# Redesigning a minibinder against a DUF86 domain-containing protein

Target, a DUF86 domain-containing protein: MSRDDAYLLDLLLMAKDAHEFTKNQTRESFLSDRKGQYAVIRCLEVIGEVSKRLSPETIRRFSSIEWSSMARMRDMLIHSYGKVDLDEIWDTVKEDIPHLIATLEPCIDEFERQ

Starting minibinder: SQEKEDRFQLMVAKNLLAQAREAIAKGNKRQAKRIHRISLRVKEDYPDPSSRAVLAEVIEFLEENQ

Structure prediction before any mutation:
């Protein structure tokens, strides 16, 4: 679906922002950085919302990505605001976001050739 | 609902516009080309006039700023 191409690009760019916003931080500095926390939370919310809206064909194409885990993170952020687990957010950004970027970045250029 | 889908698509289009402006400001030509090509590809698939208008703005901005 060509609609998914823009969704995937937005998701990739949000993932790259989340990485960029945290690459020079420690867990401790992130936990003290309210502005950075809000920026990263917004990135994860968009990533999770896109994950819920991708076609089955796109999900199968990128089956190494844990799309349901990203969607569950967004649901947690929406329903648990004010009691958000910042350690889990940090872990998501450091442990899961790099795979998302590595998987999608090379493939985005191929969408353009169709 | 269609209204929720339209709002999400508009948000995506606005995010692409912001990213296009940032890419040009930072001289990130690869990113600018990527956003331009994807915007062109999807513009006809977005049914909401507001989203199409924002995607048109993305395209016009990038074509003017190469």
């Amino acid at each position: 679906m060509s609609r998914d191409d823009a969704y995937l690009l937005d998701l990739l760019l949000m993932a790259k922002d989340a990485h960029e916003f945290t690459k020079n931080q420690t867990r401790e500095s992130f936990l003290s950085d309210r502005k950075g926390q809000y920026a990263v939370i917004r990135c994860l919310e968009v990533i999770g919302e896109v994950s819920k809206r991708l076609s089955p064909e796109t999900i199968r194409r990128f089956s190494s990505i844990e799309w349901s885990s990203m969607a569950r993170m967004r649901d947690m952020l929406i329903h648990s605001y004010g009691k958000v687990d910042l350690d889990e957010i940090w872990d998501t950004v450091k442990e899961d976001i790099p795979h998302l970027i590595a998987t999608l970045e090379p493939c985005i250029d191929e969408f353009e050739r169709q | 609902s269609q209204e929720k889908e339209d709002r999400f698509q508009l948000m995506v289009a606005k995010n692409l516009l912001a990213q296009a402006r940032e890419a040009i400001a930072k001289g990130n030509k690869r990113q600018a080309k990527r956003i331009h090509r994807i915007s062109l590809r999807v513009k006809e698939d977005y049914p909401d006039p507001s989203s199409r208008a924002v995607l048109a703005e993305v395209i016009e901005f990038l074509e003017e700023n190469q």

All structures and binding outcomes here are computed predictions, with no experimental measurement behind them.

## The start of helix 1

The first variant was F8Y+N15G. Binder F8 lay against target Y7, E49, V50 and R53, while binder N15 hydrogen-bonded to target D10. Placed in the starting design, the pair shifted predicted binding sharply for the worse, and the complex could not be modelled reliably. The added hydroxyl may have fitted poorly, or glycine may have cost a hydrogen bond and loosened the helix.

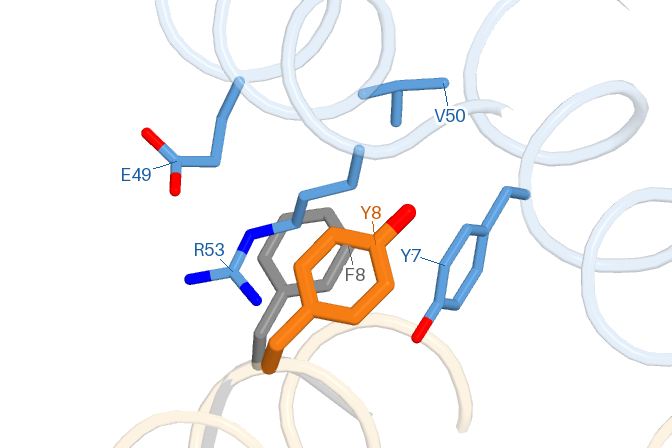
F8Y laid onto the earlier pose near target Y7, E49, V50 and R53, with the old side chain gray, the new one orange and target residues blue. Here and below, any dashes link polar atoms that lie close in one sampled model; the text counts only contacts that most of the models share.

E5R changed a binder glutamate that formed salt bridges with target R3 and R53 and a hydrogen bond with Y7. The variant looked like a far worse binder in the prediction, with no dependable binding mode. Putting a positive charge beside those arginines probably turned attraction into repulsion.

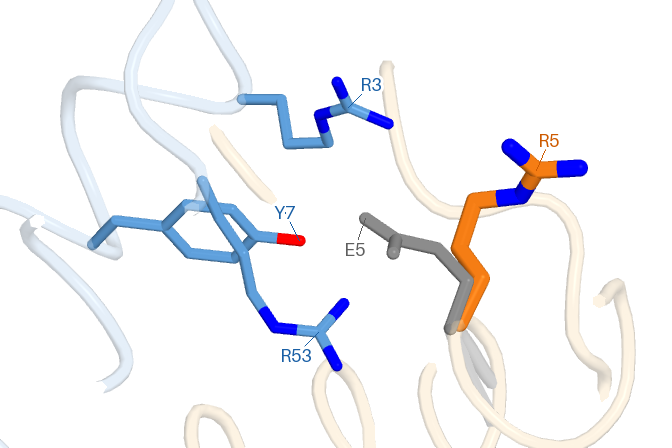
E5R laid onto the earlier pose near target R3, Y7 and R53.

## Helix 2 and the following loop

Y46F removed the hydroxyl from a binder loop tyrosine that rested on target R3. The predicted effect was favorable, and the edit was carried forward. The phenylalanine contacted target A6, suggesting that a purely nonpolar ring settled more easily against this small hydrophobic side chain.

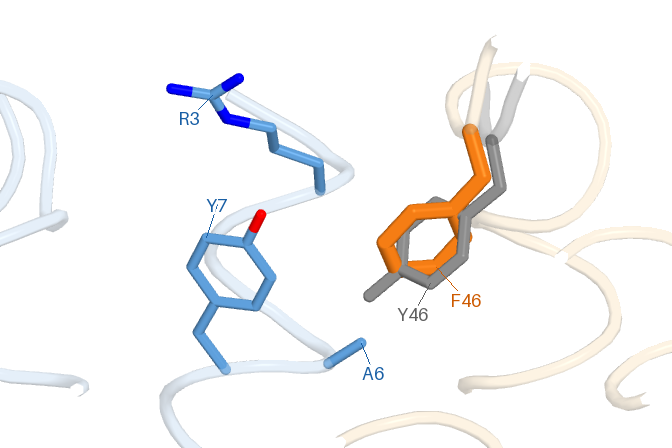
Y46F with target R3, A6 and Y7.

I38A shortened a binder residue nestled among target D5, A6, L9 and F111. When it was introduced into the best design so far, predicted binding declined. Alanine only grazed D5, A6 and L9, and binder F46 lost its contact with target A6. The isoleucine's bulk was probably needed to fill this largely nonpolar space.

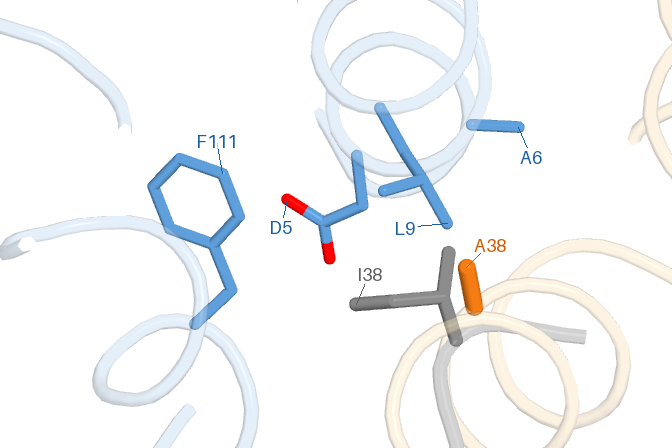
I38A with target D5, A6, L9 and F111.

## Both ends of helix 1

Q19E put a charge on a binder residue that leaned against target L13. In the best design so far, it shifted predicted binding very unfavorably, leaving no trustworthy model of the complex. A carboxylate was probably unwelcome beside a leucine and close to the target's acidic D17.

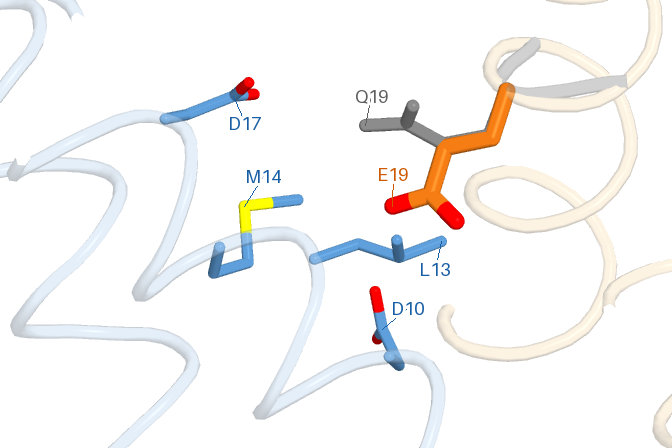
Q19E laid onto the earlier pose near target D10, L13, M14 and D17.

K4A+F8Y changed binder K4, which sat near the similarly charged target R53, and binder F8, still against target Y7, E49, V50 and R53. This variant looked like a much worse binder computationally, and its placement was uncertain. Removing a repulsive lysine would ordinarily help, so suspicion fell on the tyrosine shared with the first variant, though neither variant isolated it.

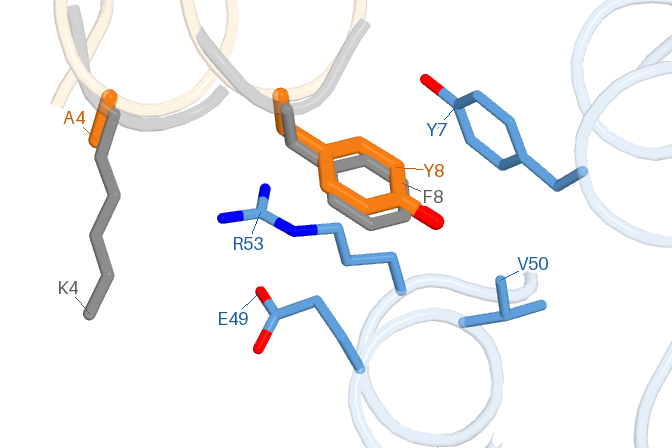
K4A+F8Y near target Y7, E49, V50 and R53.

Q19N+V42R altered the binder glutamine beside target L13 and a helix 2 valine touching target S2, R3 and A6. The predicted effect was strongly unfavorable, and no convincing complex emerged. Arginine could have crowded the site and repelled target R3, while the shorter asparagine could have lost touch with L13; their contributions could not be separated.

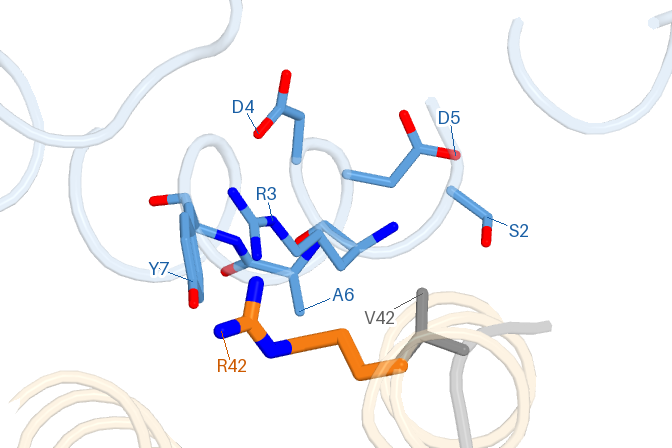
V42R laid onto the earlier pose near target S2, R3, D5 and A6.

## Around target Y7 and E49

F8T+Q9E replaced the binder ring lying across target Y7, E49, V50 and R53, along with a binder glutamine hydrogen-bonded to Y7. When both entered the best design so far, predicted binding improved, and both were kept.

Binder T8 hydrogen-bonded to target E49 and R53 while still touching Y7. Binder E9 formed a salt bridge with target R3 and a hydrogen bond through its own backbone to Y7. Elsewhere, binder M11 gained contact with target E49, and binder E5 lost its salt bridge to target R53. The new polar pairings plausibly suited this charged patch, but the gain belonged to the two edits together.

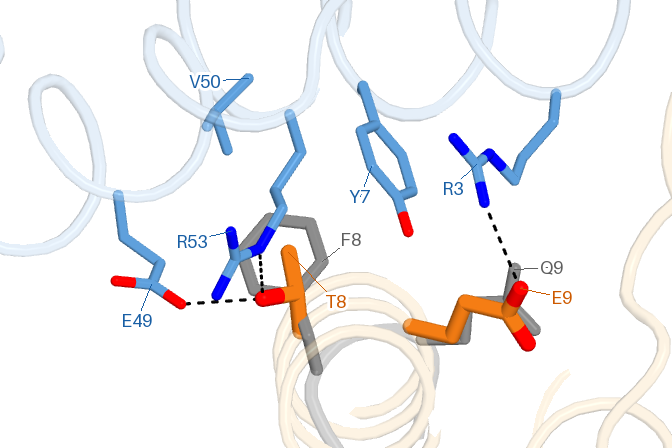
F8T+Q9E with target R3, Y7, E49, V50 and R53.

M11Q swapped out a binder methionine lying along target V46 and E49. It shifted predicted binding unfavorably. The glutamine merely brushed target R42, and binder N15 lost contact with target M14. Methionine's flexible, nonpolar chain probably covered the target valine better than a polar amide could.

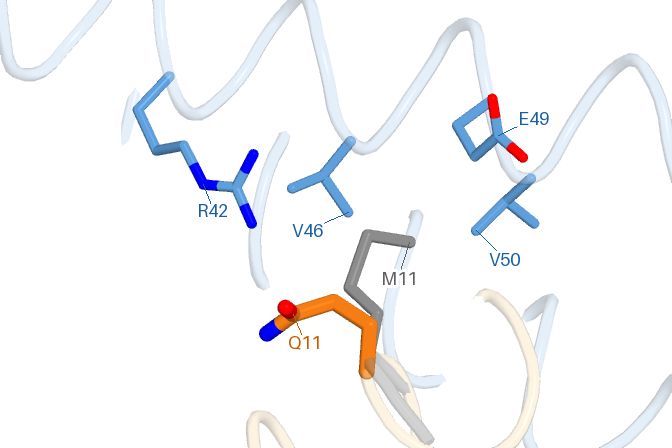
M11Q with target R42, V46, E49 and V50.

T8G removed the binder side chain that touched target Y7 and hydrogen-bonded to E49 and R53. The variant looked like a worse binder than the best design so far in the prediction. Glycine scarcely reached Y7 and R53, and binder E9 lost its contacts with target Y7. Those losses, perhaps with glycine's tendency to destabilize helices, could explain the decline.

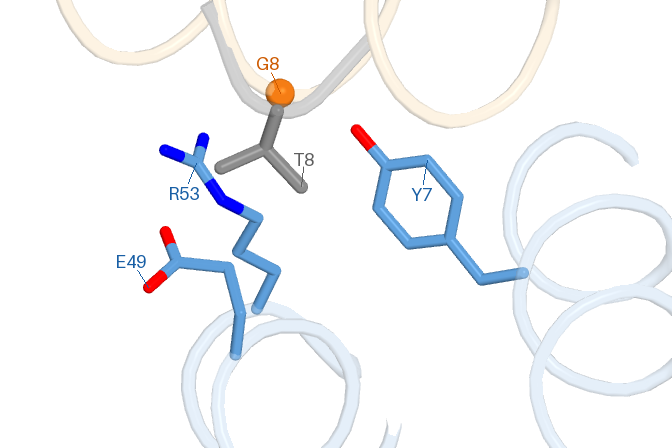
T8G with target Y7, E49 and R53.

## Along target D10 and L13

V12E changed a binder valine tucked against target A6, Y7 and D10. Its predicted effect was severely unfavorable, and the binder found no reliable position on the target. Glutamate would probably have buried a negative charge right beside D10, in a space suited to a compact nonpolar group.

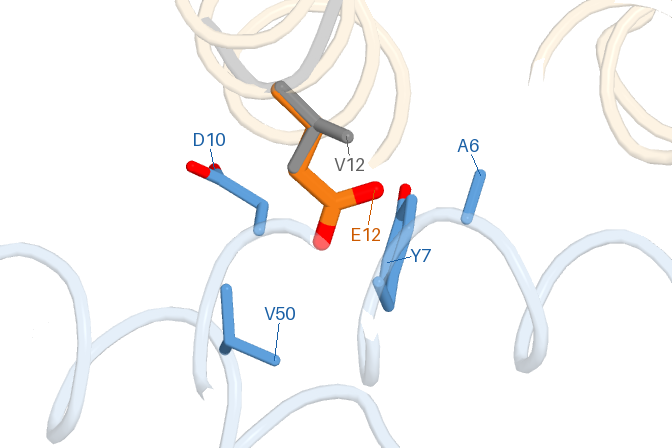
V12E laid onto the earlier pose near target A6, Y7, D10 and V50.

Q19Y replaced a binder glutamine that touched target L13 and by now also hydrogen-bonded to D17. When it was introduced, predicted binding improved, and this became the best design so far. Tyrosine spread over target L13, M14 and D17, hydrogen-bonding to D17 and to the backbone of L13 and M14. It apparently offered broad nonpolar coverage plus a hydrogen-bond donor, neither of which glutamate could supply.

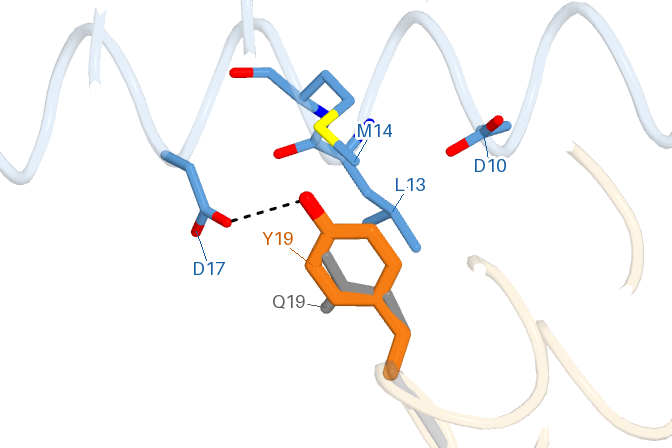
Q19Y with target D10, L13, M14 and D17.

## Facing target R53

T8Y enlarged the binder threonine that touched target Y7 and hydrogen-bonded to E49 and R53. On its own, this edit shifted predicted binding unfavorably. Tyrosine kept a hydrogen bond to E49 and still touched R53, but lost the hydrogen bond to R53 and the contact with Y7. A hydroxyl at the far end of a ring seemed poorly placed here, consistent with both earlier variants containing F8Y.

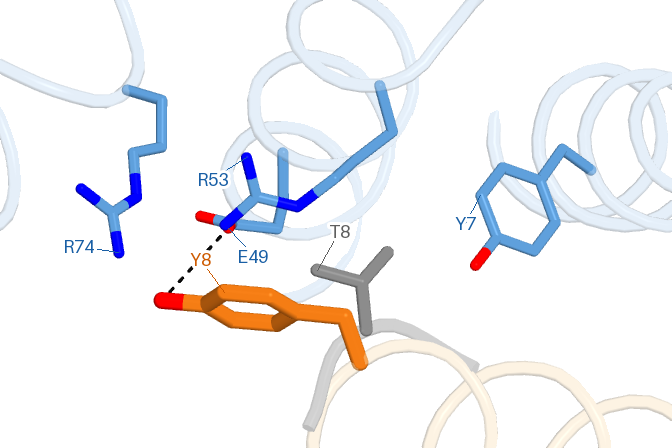
T8Y with target Y7, E49, R53 and R74.

## Along helix 2

V42T added polarity to the binder valine against target S2, R3 and A6. In the prediction, the variant looked neither better nor worse than the best design so far, which kept its valine. Threonine touched the same residues, although binder E9 no longer lay against target Y7. Its similar shape probably made it an adequate substitute.

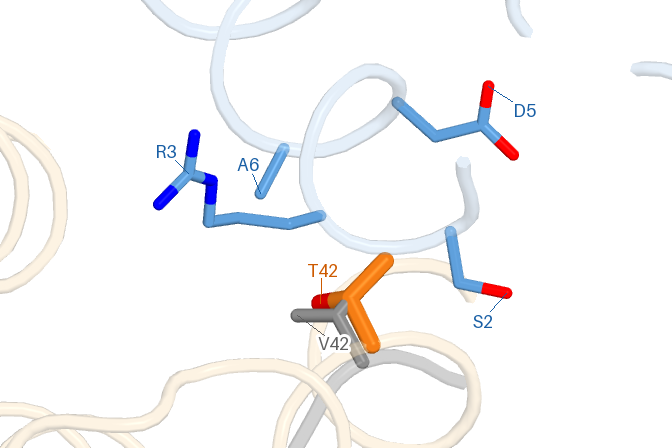
V42T with target S2, R3, D5 and A6.

R37A trimmed a binder arginine that formed salt bridges with target D109 and E112. It had essentially no predicted effect and was not adopted. Alanine still touched E112, but the salt bridges were gone. They may have contributed little because surrounding water competes well for exposed charges.

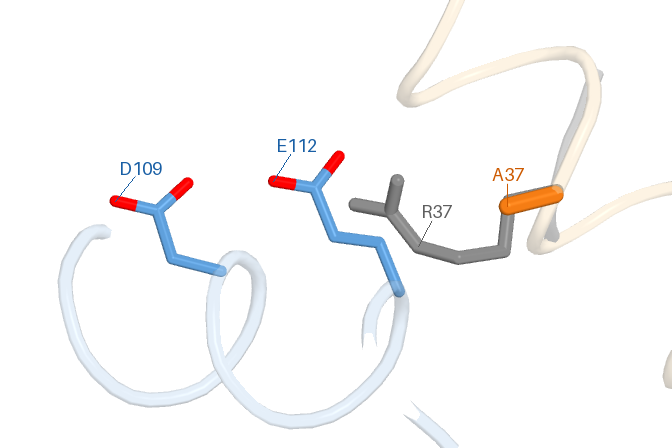
R37A with target D109 and E112.

V42A shrank the binder valine beside target S2, R3 and A6. When it was introduced, predicted binding held steady, and valine again stayed. Alanine touched only S2; binder D45 gained a hydrogen bond to the backbone of target S2, while binder I35 lost contact with target L13. The position seemed tolerant of small, uncharged side chains.

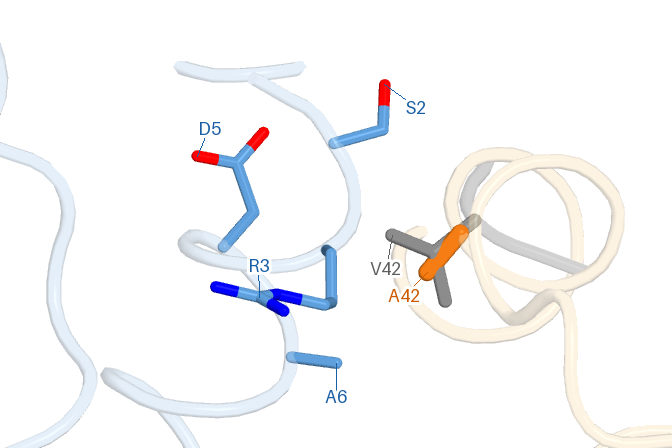
V42A with target S2, R3, D5 and A6.

I35E replaced a binder isoleucine resting against target L13. In the best design so far, it shifted predicted binding steeply downward, and no credible bound arrangement was found. Since the L13 contact had vanished harmlessly with V42A, the likelier problem was a charge in nonpolar surroundings, or disruption of the binder's own fold.

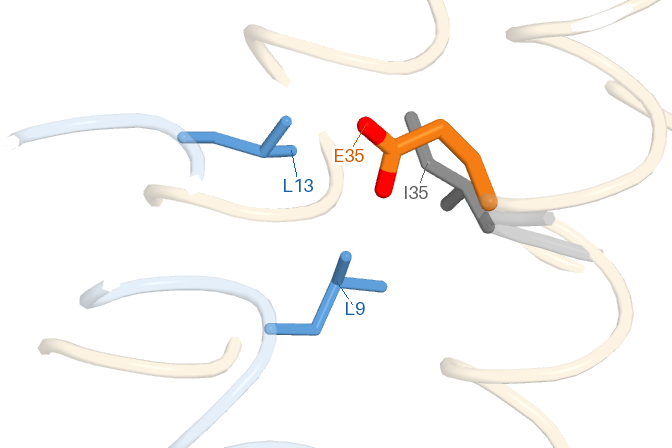
I35E laid onto the earlier pose near target L9 and L13.

## The charged flanks

E9D+R37Y changed binder E9, which paired with target R3 and contacted Y7, and binder R37, which paired with target D109 and E112. The variant looked about equal to the best design so far in predicted binding and was not retained. Aspartate preserved the R3 salt bridge and hydrogen-bonded to Y7. Tyrosine lay against target F111 and E112 and hydrogen-bonded to the F111 backbone, a bond that binder R41 lost. Either both edits were harmless or their effects offset.

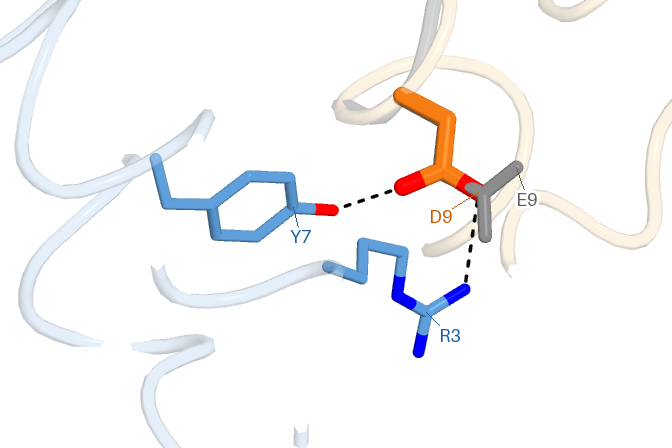
E9D with target R3 and Y7.

T8F+R34E altered binder T8, hydrogen-bonded to target E49 and R53, and binder R34, which touched target L9 and I108 and formed salt bridges with E105 and D109 near the positive K16. The pair had no appreciable predicted effect and was not carried forward.

Phenylalanine again covered target Y7, E49, V50 and R53, and binder E5 regained its salt bridge to target R53. Binder E9 and M11, however, lost contact with target Y7 and E49, respectively. The new glutamate touched only target I108, giving up the salt bridges but escaping repulsion from K16. Gains and losses may have balanced, so threonine was not shown to be superior to phenylalanine.

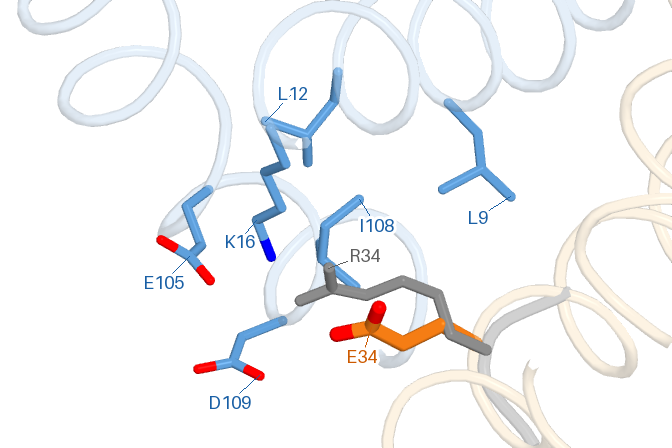
R34E with target L9, K16, E105, I108 and D109.

## What this target wants from a binder

The best design overall carried F8T+Q9E+Q19Y+Y46F and was predicted to bind far better than the start, with a confidently modelled interface.

Final sequence: SQEKEDRTELMVAKNLLAYAREAIAKGNKRQAKRIHRISLRVKEDFPDPSSRAVLAEVIEFLEENQ

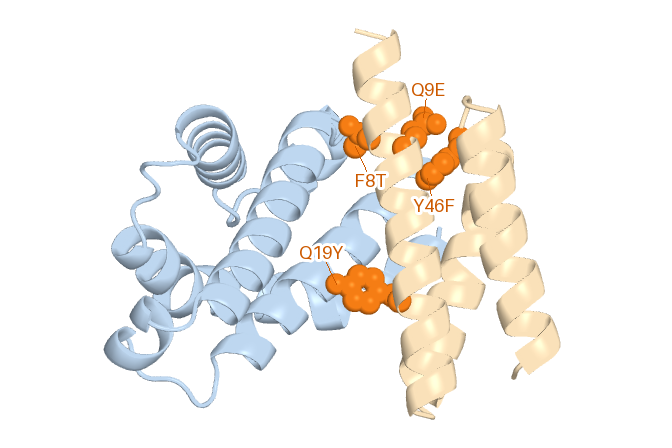
The final complex, with the target pale blue, the binder pale orange and side chains that differ from the start as orange spheres.

The predictions favored a nonpolar center: binder V12 against target A6 and Y7, binder I38 against target A6 and L9, binder I35 beside target L13, and binder M11 over target V46. Aromatic rings suited either end, with tyrosine at binder position 19 reaching target L13, M14 and D17, and phenylalanine at binder position 46 near target R3 and A6.

They also favored acidic binder residues facing target R3, with glutamate at position 5 and glutamate, or possibly aspartate, at 9. Threonine at binder position 8 hydrogen-bonded to target E49 and R53, although phenylalanine remained plausible. Binder position 42 accepted small, uncharged residues, and the salt bridges at binder position 37, and perhaps 34, appeared dispensable.

The predictions argued against glutamate at binder positions 12, 19 and 35, arginine at 5, glycine or tyrosine at 8, glutamine at 11 and alanine at 38. Most of these edits either placed a charge in unsuitable surroundings or removed a side chain that fitted the target closely.